# Mutating an antibody Fv against PigG

Target, the probable bacterial acyl carrier protein PigG: MLESKLINHIATQFLDGEKDGLDSQTPLFELNIVDSAAIFDLVDFLRQESKVSIGMQEIHPANFATVQSMVALVQRLKAHPEQGGAA

Starting Fv: VH: QVQLVQSGAEVKKPGSSVKVSCKASGYKSKNKSISWVRQAPGQGLEYLGIIILIDGSANYNEKFKGRVTITADKSTSTAYMELSSLRSEDTAVYYCARGHLLSLEGNVTLSVWGQGTMVTVSS VL: DVVMTQSPLSLPVTLGQPASISCRSSQSLLSSNGVNYLYWFQQRPGQSPRRLIYEASNRDSGVPDRFSGSGSGTDFTLKISRVEAEDVGVYYCMQNLHLPPTFGQGTKLEIK

The site is an acidic loop of PigG carrying Asp16, Glu18 and Asp20, together with Leu15 and the helical residues Glu30 and Leu31. Binder residues are marked HC (heavy chain) or LC (light chain) and numbered sequentially along each chain; unmarked residues belong to PigG.

At the start, HC Arg98 forms salt bridges with Asp16 and Glu18, LC Arg51 pairs with Asp20, and HC His100 lies against Leu15 and Glu18. All structures and effects here come from computation, not experiment. Each candidate is compared with the baseline, the best design so far, from which it is made.

## LC L30V

Predicted annotation for LC L30V: affinity-neutral. Neither leucine nor the shorter valine makes a lasting target contact from this CDR-L1 position. The baseline stays.

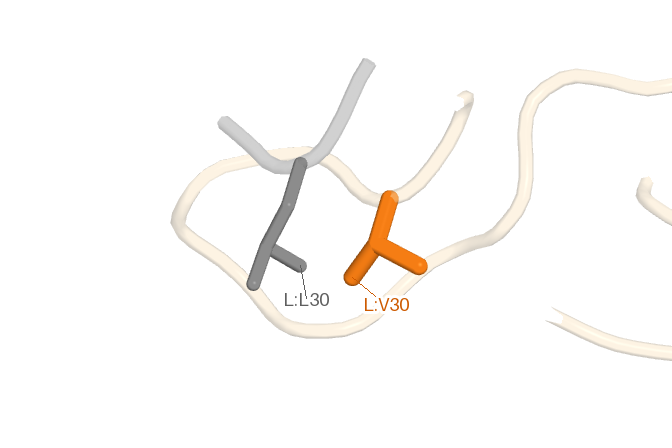
LC L30V, with the old side chain gray and the new one orange; target residues, blue in close-ups, are too distant to appear here. The close-ups each come from a single predicted structure, whose polar contacts are dashed; the description keeps to bonds found in a majority of the models.

## HC L104Y, LC N33K and LC Y54K

Against the baseline, HC L104Y with LC N33K and Y54K is predicted to lose on binding, and is dropped. HC Leu104 originally rests on Pro27, Glu30 and Leu31, and LC Tyr54 on Asp20, while LC Asn33 has no stable partner. The candidate cannot be placed reliably, so its contacts offer no explanation.

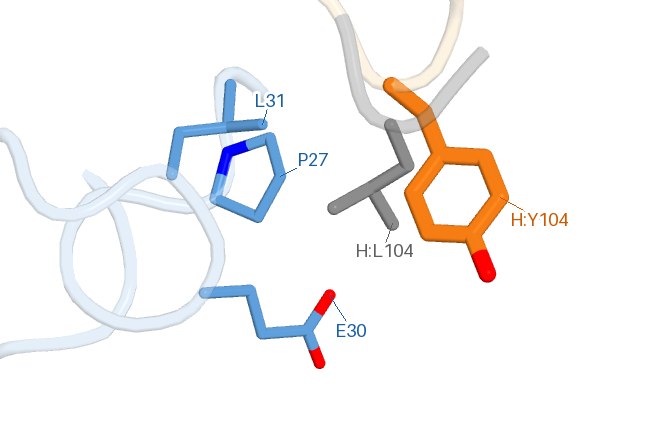
HC L104Y with target Pro27, Glu30 and Leu31.

## HC R98Q, L102D and S103F

Introducing HC R98Q, L102D and S103F into CDR-H3 greatly decreases predicted affinity, and the baseline stands. No dependable pose emerges. Glutamine lacks the charge that pairs with Asp16 and Glu18, and the new aspartate may repel Asp20. Phenylalanine also adds bulk where serine grazes Leu31. Any of these could contribute.

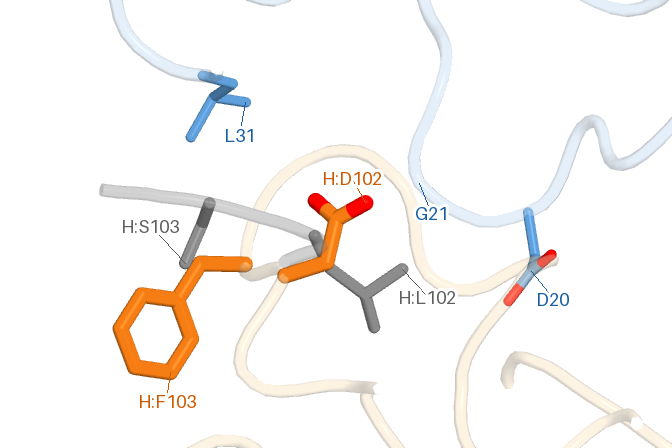
HC L102D and S103F, laid onto the earlier design's pose, with target Asp20, Gly21 and Leu31.

## HC R98Y and L102P

The binder bearing HC R98Y and L102P is predicted to underperform the baseline and is set aside. Tyrosine cannot replace the arginine's salt bridges, and proline, replacing a leucine against Asp20, may constrain the CDR-H3 backbone. With the pose uncertain, both explanations are tentative.

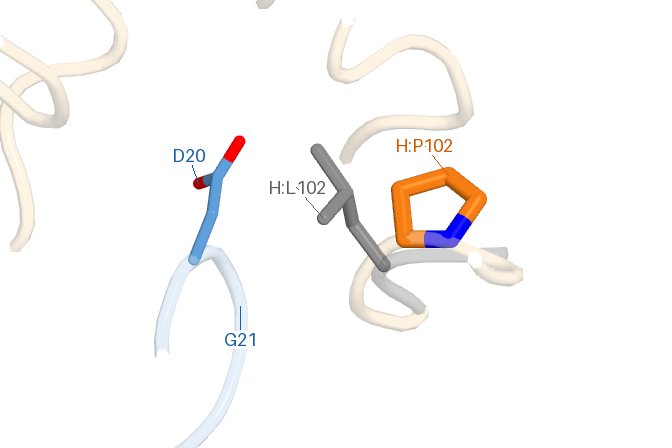
HC L102P with target Asp20 and Gly21.

## HC S29Y, HC S111Y and LC Y54N

Predicted annotation for HC S29Y and S111Y with LC Y54N: affinity-neutral. HC Tyr111 trades serine's hydrogen bond to Glu18 for one to Asp16 and lies against both. LC Asn54 still meets Asp20, while HC Tyr29 finds no partner.

Elsewhere, HC Lys32 gains a salt bridge to Asp16 as HC Arg98 loses its bridge to Glu18. Such exchanges may cancel out, and none of the mutations is kept.

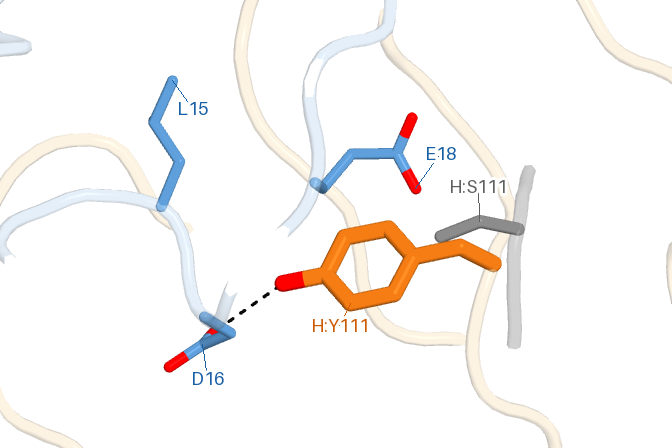
HC S111Y with target Leu15, Asp16 and Glu18.

## HC R98Y and L104I

Against the baseline, HC R98Y with L104I is expected to tie on binding. HC Tyr98 hydrogen-bonds to Asp16 in place of the salt bridges, and HC Ile104 retains only Glu30. The baseline stays, but the tie suggests that the arginine is replaceable and that proline may have contributed to the preceding R98Y candidate's loss.

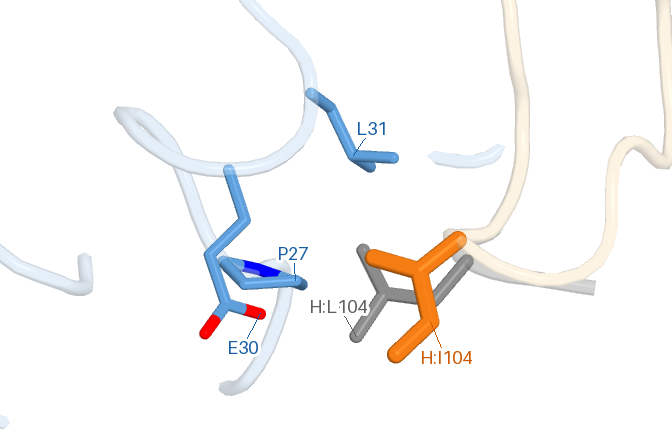
HC L104I with target Pro27, Glu30 and Leu31.

## HC L101K and S111P

Introducing HC L101K and S111P leaves predicted affinity about unchanged. HC Lys101 settles against Leu31, which leucine only brushes. HC Pro111 touches Glu18 but lacks serine's hydrogen bond, a loss perhaps offset by a new bond from HC Thr109 to Asp20. Neither mutation is retained.

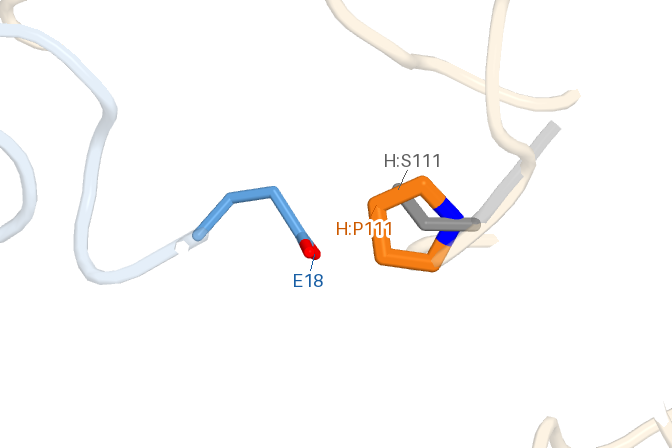
HC S111P with target Glu18.

## HC S33A

The binder bearing HC S33A is predicted to perform like the baseline, which stays. Neither side chain engages PigG from this CDR-H1 position. Elsewhere, LC Asn33 gains a hydrogen bond to Asp23 while HC Leu102 loses contact with Asp20.

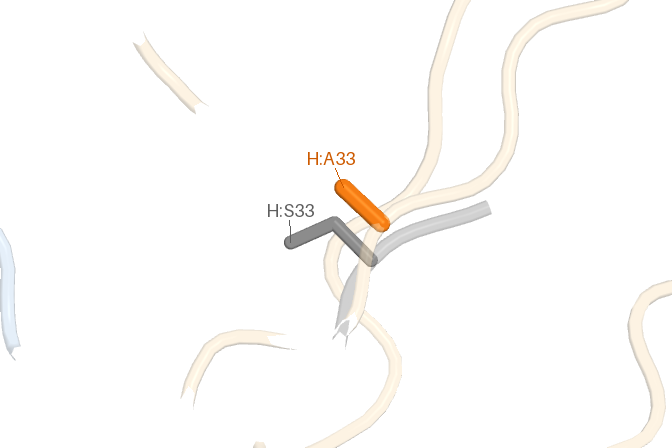
HC S33A, with no target residue near enough to draw.

## HC S29F

Predicted annotation for HC S29F: affinity-neutral. The serine skims Phe14, Leu15 and Asp16, and the larger ring establishes no lasting contact, so its hydrophobic surface apparently goes unused. The mutation is not kept.

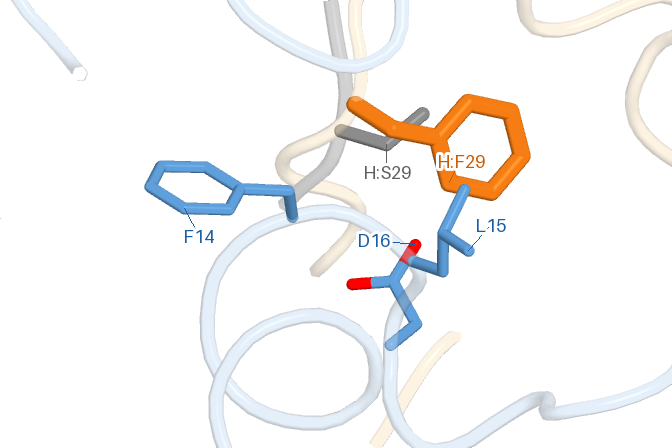
HC S29F with target Phe14, Leu15 and Asp16.

## HC L101F

Against the baseline, HC L101F likely ties on computed binding. Phenylalanine, like leucine, only grazes Leu31, so added bulk brings no closer packing. The starting design remains the baseline.

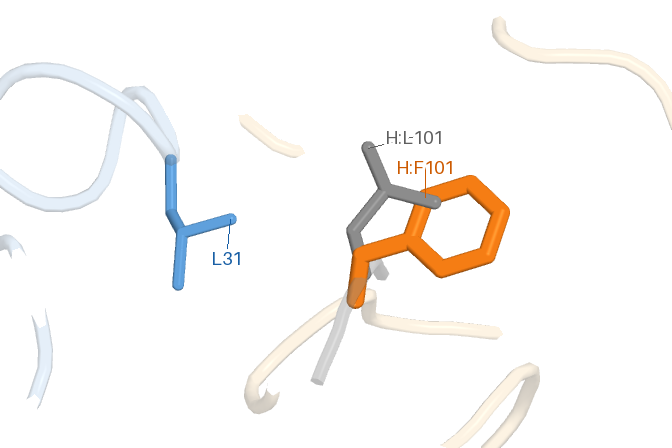
HC L101F with target Leu31.

## HC H100Y

Introducing HC H100Y increases predicted affinity, and this candidate becomes the baseline. Tyrosine preserves histidine's packing against Leu15 and Glu18 and adds a hydrogen bond to Asp16. A ring tipped with a hydroxyl plausibly suits this spot, where a hydrophobic side chain adjoins a carboxylate.

LC Tyr39 also gains a hydrogen bond to Asp20, while HC Lys30 loses its salt bridge to Asp35. The gain belongs to this one mutation, though part may be indirect.

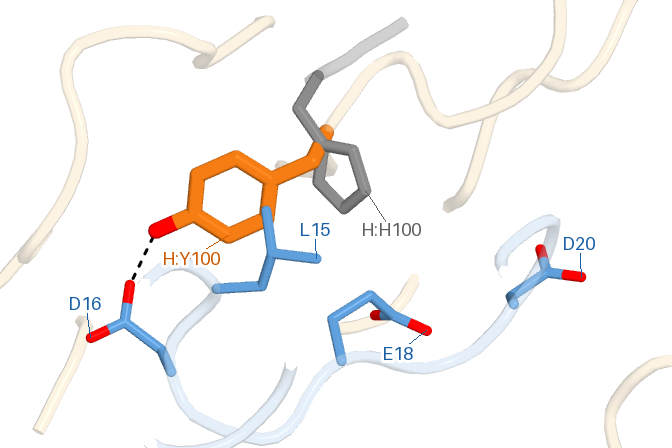
HC H100Y with target Leu15, Asp16, Glu18 and Asp20.

## HC L102M and L110I

The binder bearing HC L102M and L110I is predicted to outperform the baseline, and both mutations carry forward. In the outgoing baseline, HC Leu102 touches Leu15, Asp20, Gly21 and Ile33; methionine keeps only Asp20 and Gly21. HC position 110 has no stable target contact either way.

The salt bridge from HC Lys30 to Asp35 returns, and HC Ser111 loses its bond to Glu18. These contacts do not clearly explain the gain, and neither mutation can be credited alone.

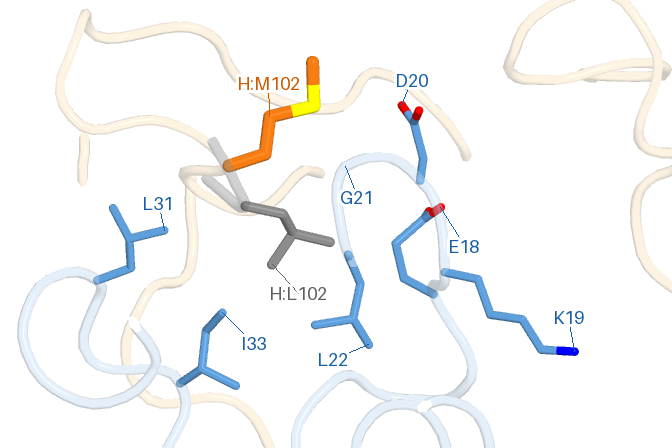
HC L102M with nearby target residues, including Asp20, Gly21, Leu31 and Ile33.

## HC S29I and N31S

Predicted annotation for HC S29I with N31S: affinity-reducing. HC Ile29 lies against Leu15 and Asp16, but the backbone hydrogen bond from this position to Asp16 disappears. HC Ser31 keeps the bond to the Leu31 backbone and loses asparagine's contact with Asn32.

HC Tyr100 also exchanges its Asp16 bond for one to the Asp20 backbone. These disturbances may outweigh the salt bridges that HC Arg98 regains. The pair is discarded.

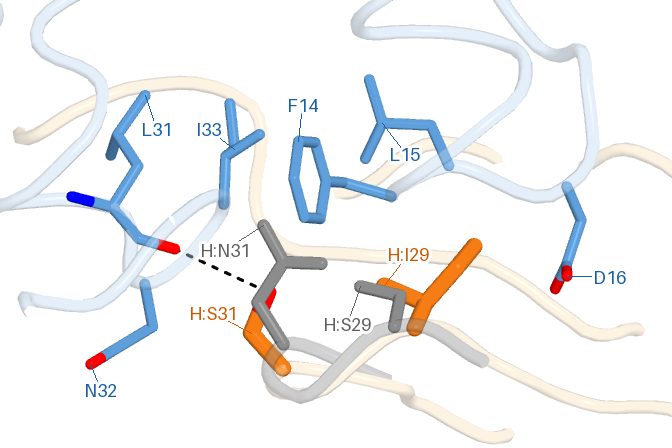
HC S29I and N31S with target Phe14, Leu15, Asp16, Leu31, Asn32 and Ile33.

## HC Y100F, HC M102L and LC L99N

Against the baseline, HC Y100F and M102L with LC L99N are predicted to lose heavily on binding, and are dropped. HC Phe100 still covers Leu15 and Glu18 but loses tyrosine's hydrogen bonds to Asp16 and the Leu15 backbone.

HC Leu102 touches the same residues as methionine, and LC position 99, in CDR-L3, stays unengaged. The missing hydroxyl is the likeliest cause, although this candidate does not isolate it.

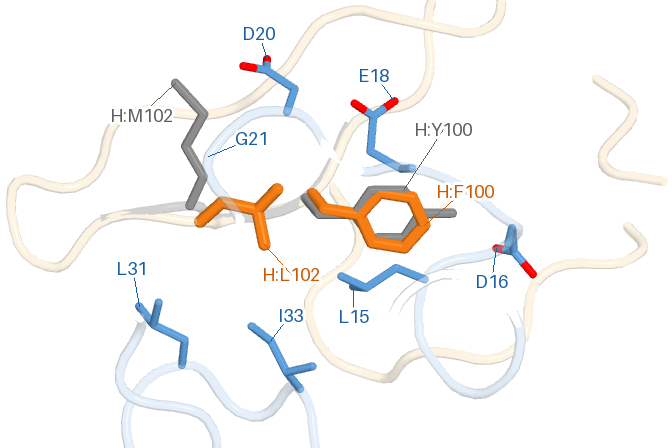
HC Y100F and M102L with target residues including Leu15, Asp16, Glu18, Asp20 and Gly21.

## HC Y100L and M102K

Introducing HC Y100L and M102K decreases predicted affinity, so the baseline holds. HC Leu100 reaches only Leu15 and makes none of tyrosine's hydrogen bonds. HC Lys102 forms a salt bridge with Asp20, and HC Arg98 gains one with Asp16. These charge pairs may soften the loss of tyrosine without making up for it.

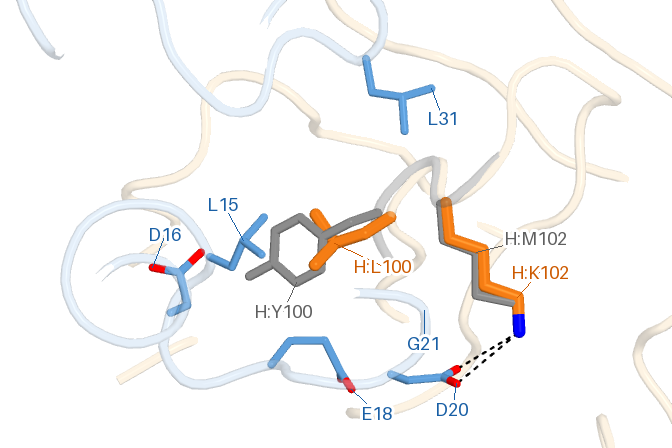
HC Y100L and M102K with target Leu15, Asp16, Glu18, Asp20, Gly21 and Leu31.

## HC K30N, HC K32Q and LC Y37R

The binder bearing HC K30N, HC K32Q and LC Y37R is predicted to outperform the baseline and replaces it. In CDR-L1, where tyrosine merely brushes Gly21, LC Arg37 forms a salt bridge with Asp20.

HC Asn30 gives up the bridge to Asp35 and only skims Asn32, HC position 32 remains without a stable partner, and HC Lys28 loses its backbone bond to Asp16. Positive charge may be more useful beside Asp20 than in CDR-H1, but the mutations are not tested separately.

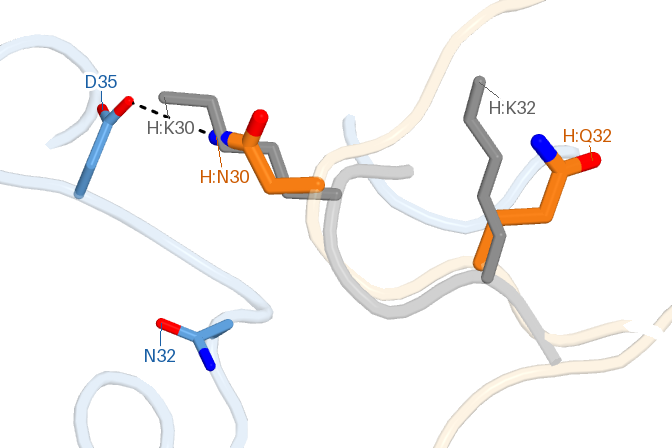
HC K30N and K32Q with target Asn32 and Asp35.

## LC L30V and L99S

Predicted annotation for LC L30V with L99S: affinity-neutral. Neither position holds the target before or after. HC Ser29 shifts its hydrogen bond from the Phe14 backbone to that of Asn32, and HC Ile54 meets Asn32, without evident benefit. The baseline stays.

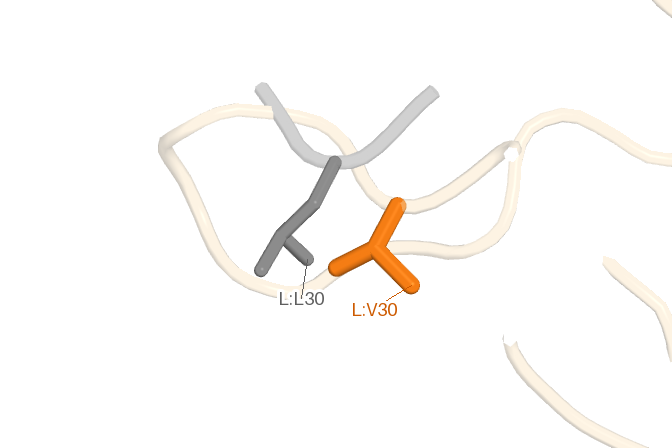
LC L30V, with no target residue within drawing range.

## The resulting design

The best design carries HC K30N, K32Q, H100Y, L102M and L110I with LC Y37R. Its predicted binding is far better than that of the starting Fv, and confidence in its modelled interface is moderate.

Final Fv: VH: QVQLVQSGAEVKKPGSSVKVSCKASGYKSNNQSISWVRQAPGQGLEYLGIIILIDGSANYNEKFKGRVTITADKSTSTAYMELSSLRSEDTAVYYCARGYLMSLEGNVTISVWGQGTMVTVSS VL: DVVMTQSPLSLPVTLGQPASISCRSSQSLLSSNGVNRLYWFQQRPGQSPRRLIYEASNRDSGVPDRFSGSGSGTDFTLKISRVEAEDVGVYYCMQNLHLPPTFGQGTKLEIK

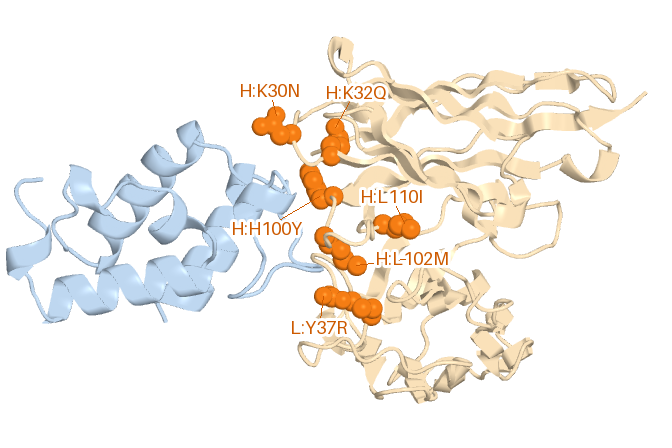
The whole final complex, with PigG pale blue, the binder pale orange and side chains that differ from the start as orange spheres.

## What PigG wants from a binder

The predictions most clearly favor tyrosine at HC position 100, with its ring against Leu15 and Glu18 and a hydrogen bond to Asp16. Histidine does less well, and both candidates that replace the tyrosine lose ground, albeit alongside other mutations.

They also favor positive charges and hydrogen-bond donors along the acidic loop. In the final model, LC Arg37, LC Arg51 and LC Tyr39 converge on Asp20, while LC Arg51 and HC Ser111 engage Glu18. HC Arg98 pairs with Asp16, though tyrosine is tolerated there in one combination.

Around this polar core, the favored design uses nonpolar side chains: HC Met102, introduced together with HC Ile110, against Gly21, HC Leu101 against Leu31, and HC Leu104 against Glu30 and Leu31. The small polar HC Ser29 and HC Asn31 bond to the target backbone.

The predictions argue against losing the HC Tyr100 hydroxyl or making HC S29I and N31S together. Aspartate or proline at HC position 102 and tyrosine at HC position 104 warrant caution, though each appears only within a losing combination. Extra aromatic bulk at HC positions 29 and 101, or trimming the non-contacting HC Ser33 and LC Leu30, brings no predicted gain.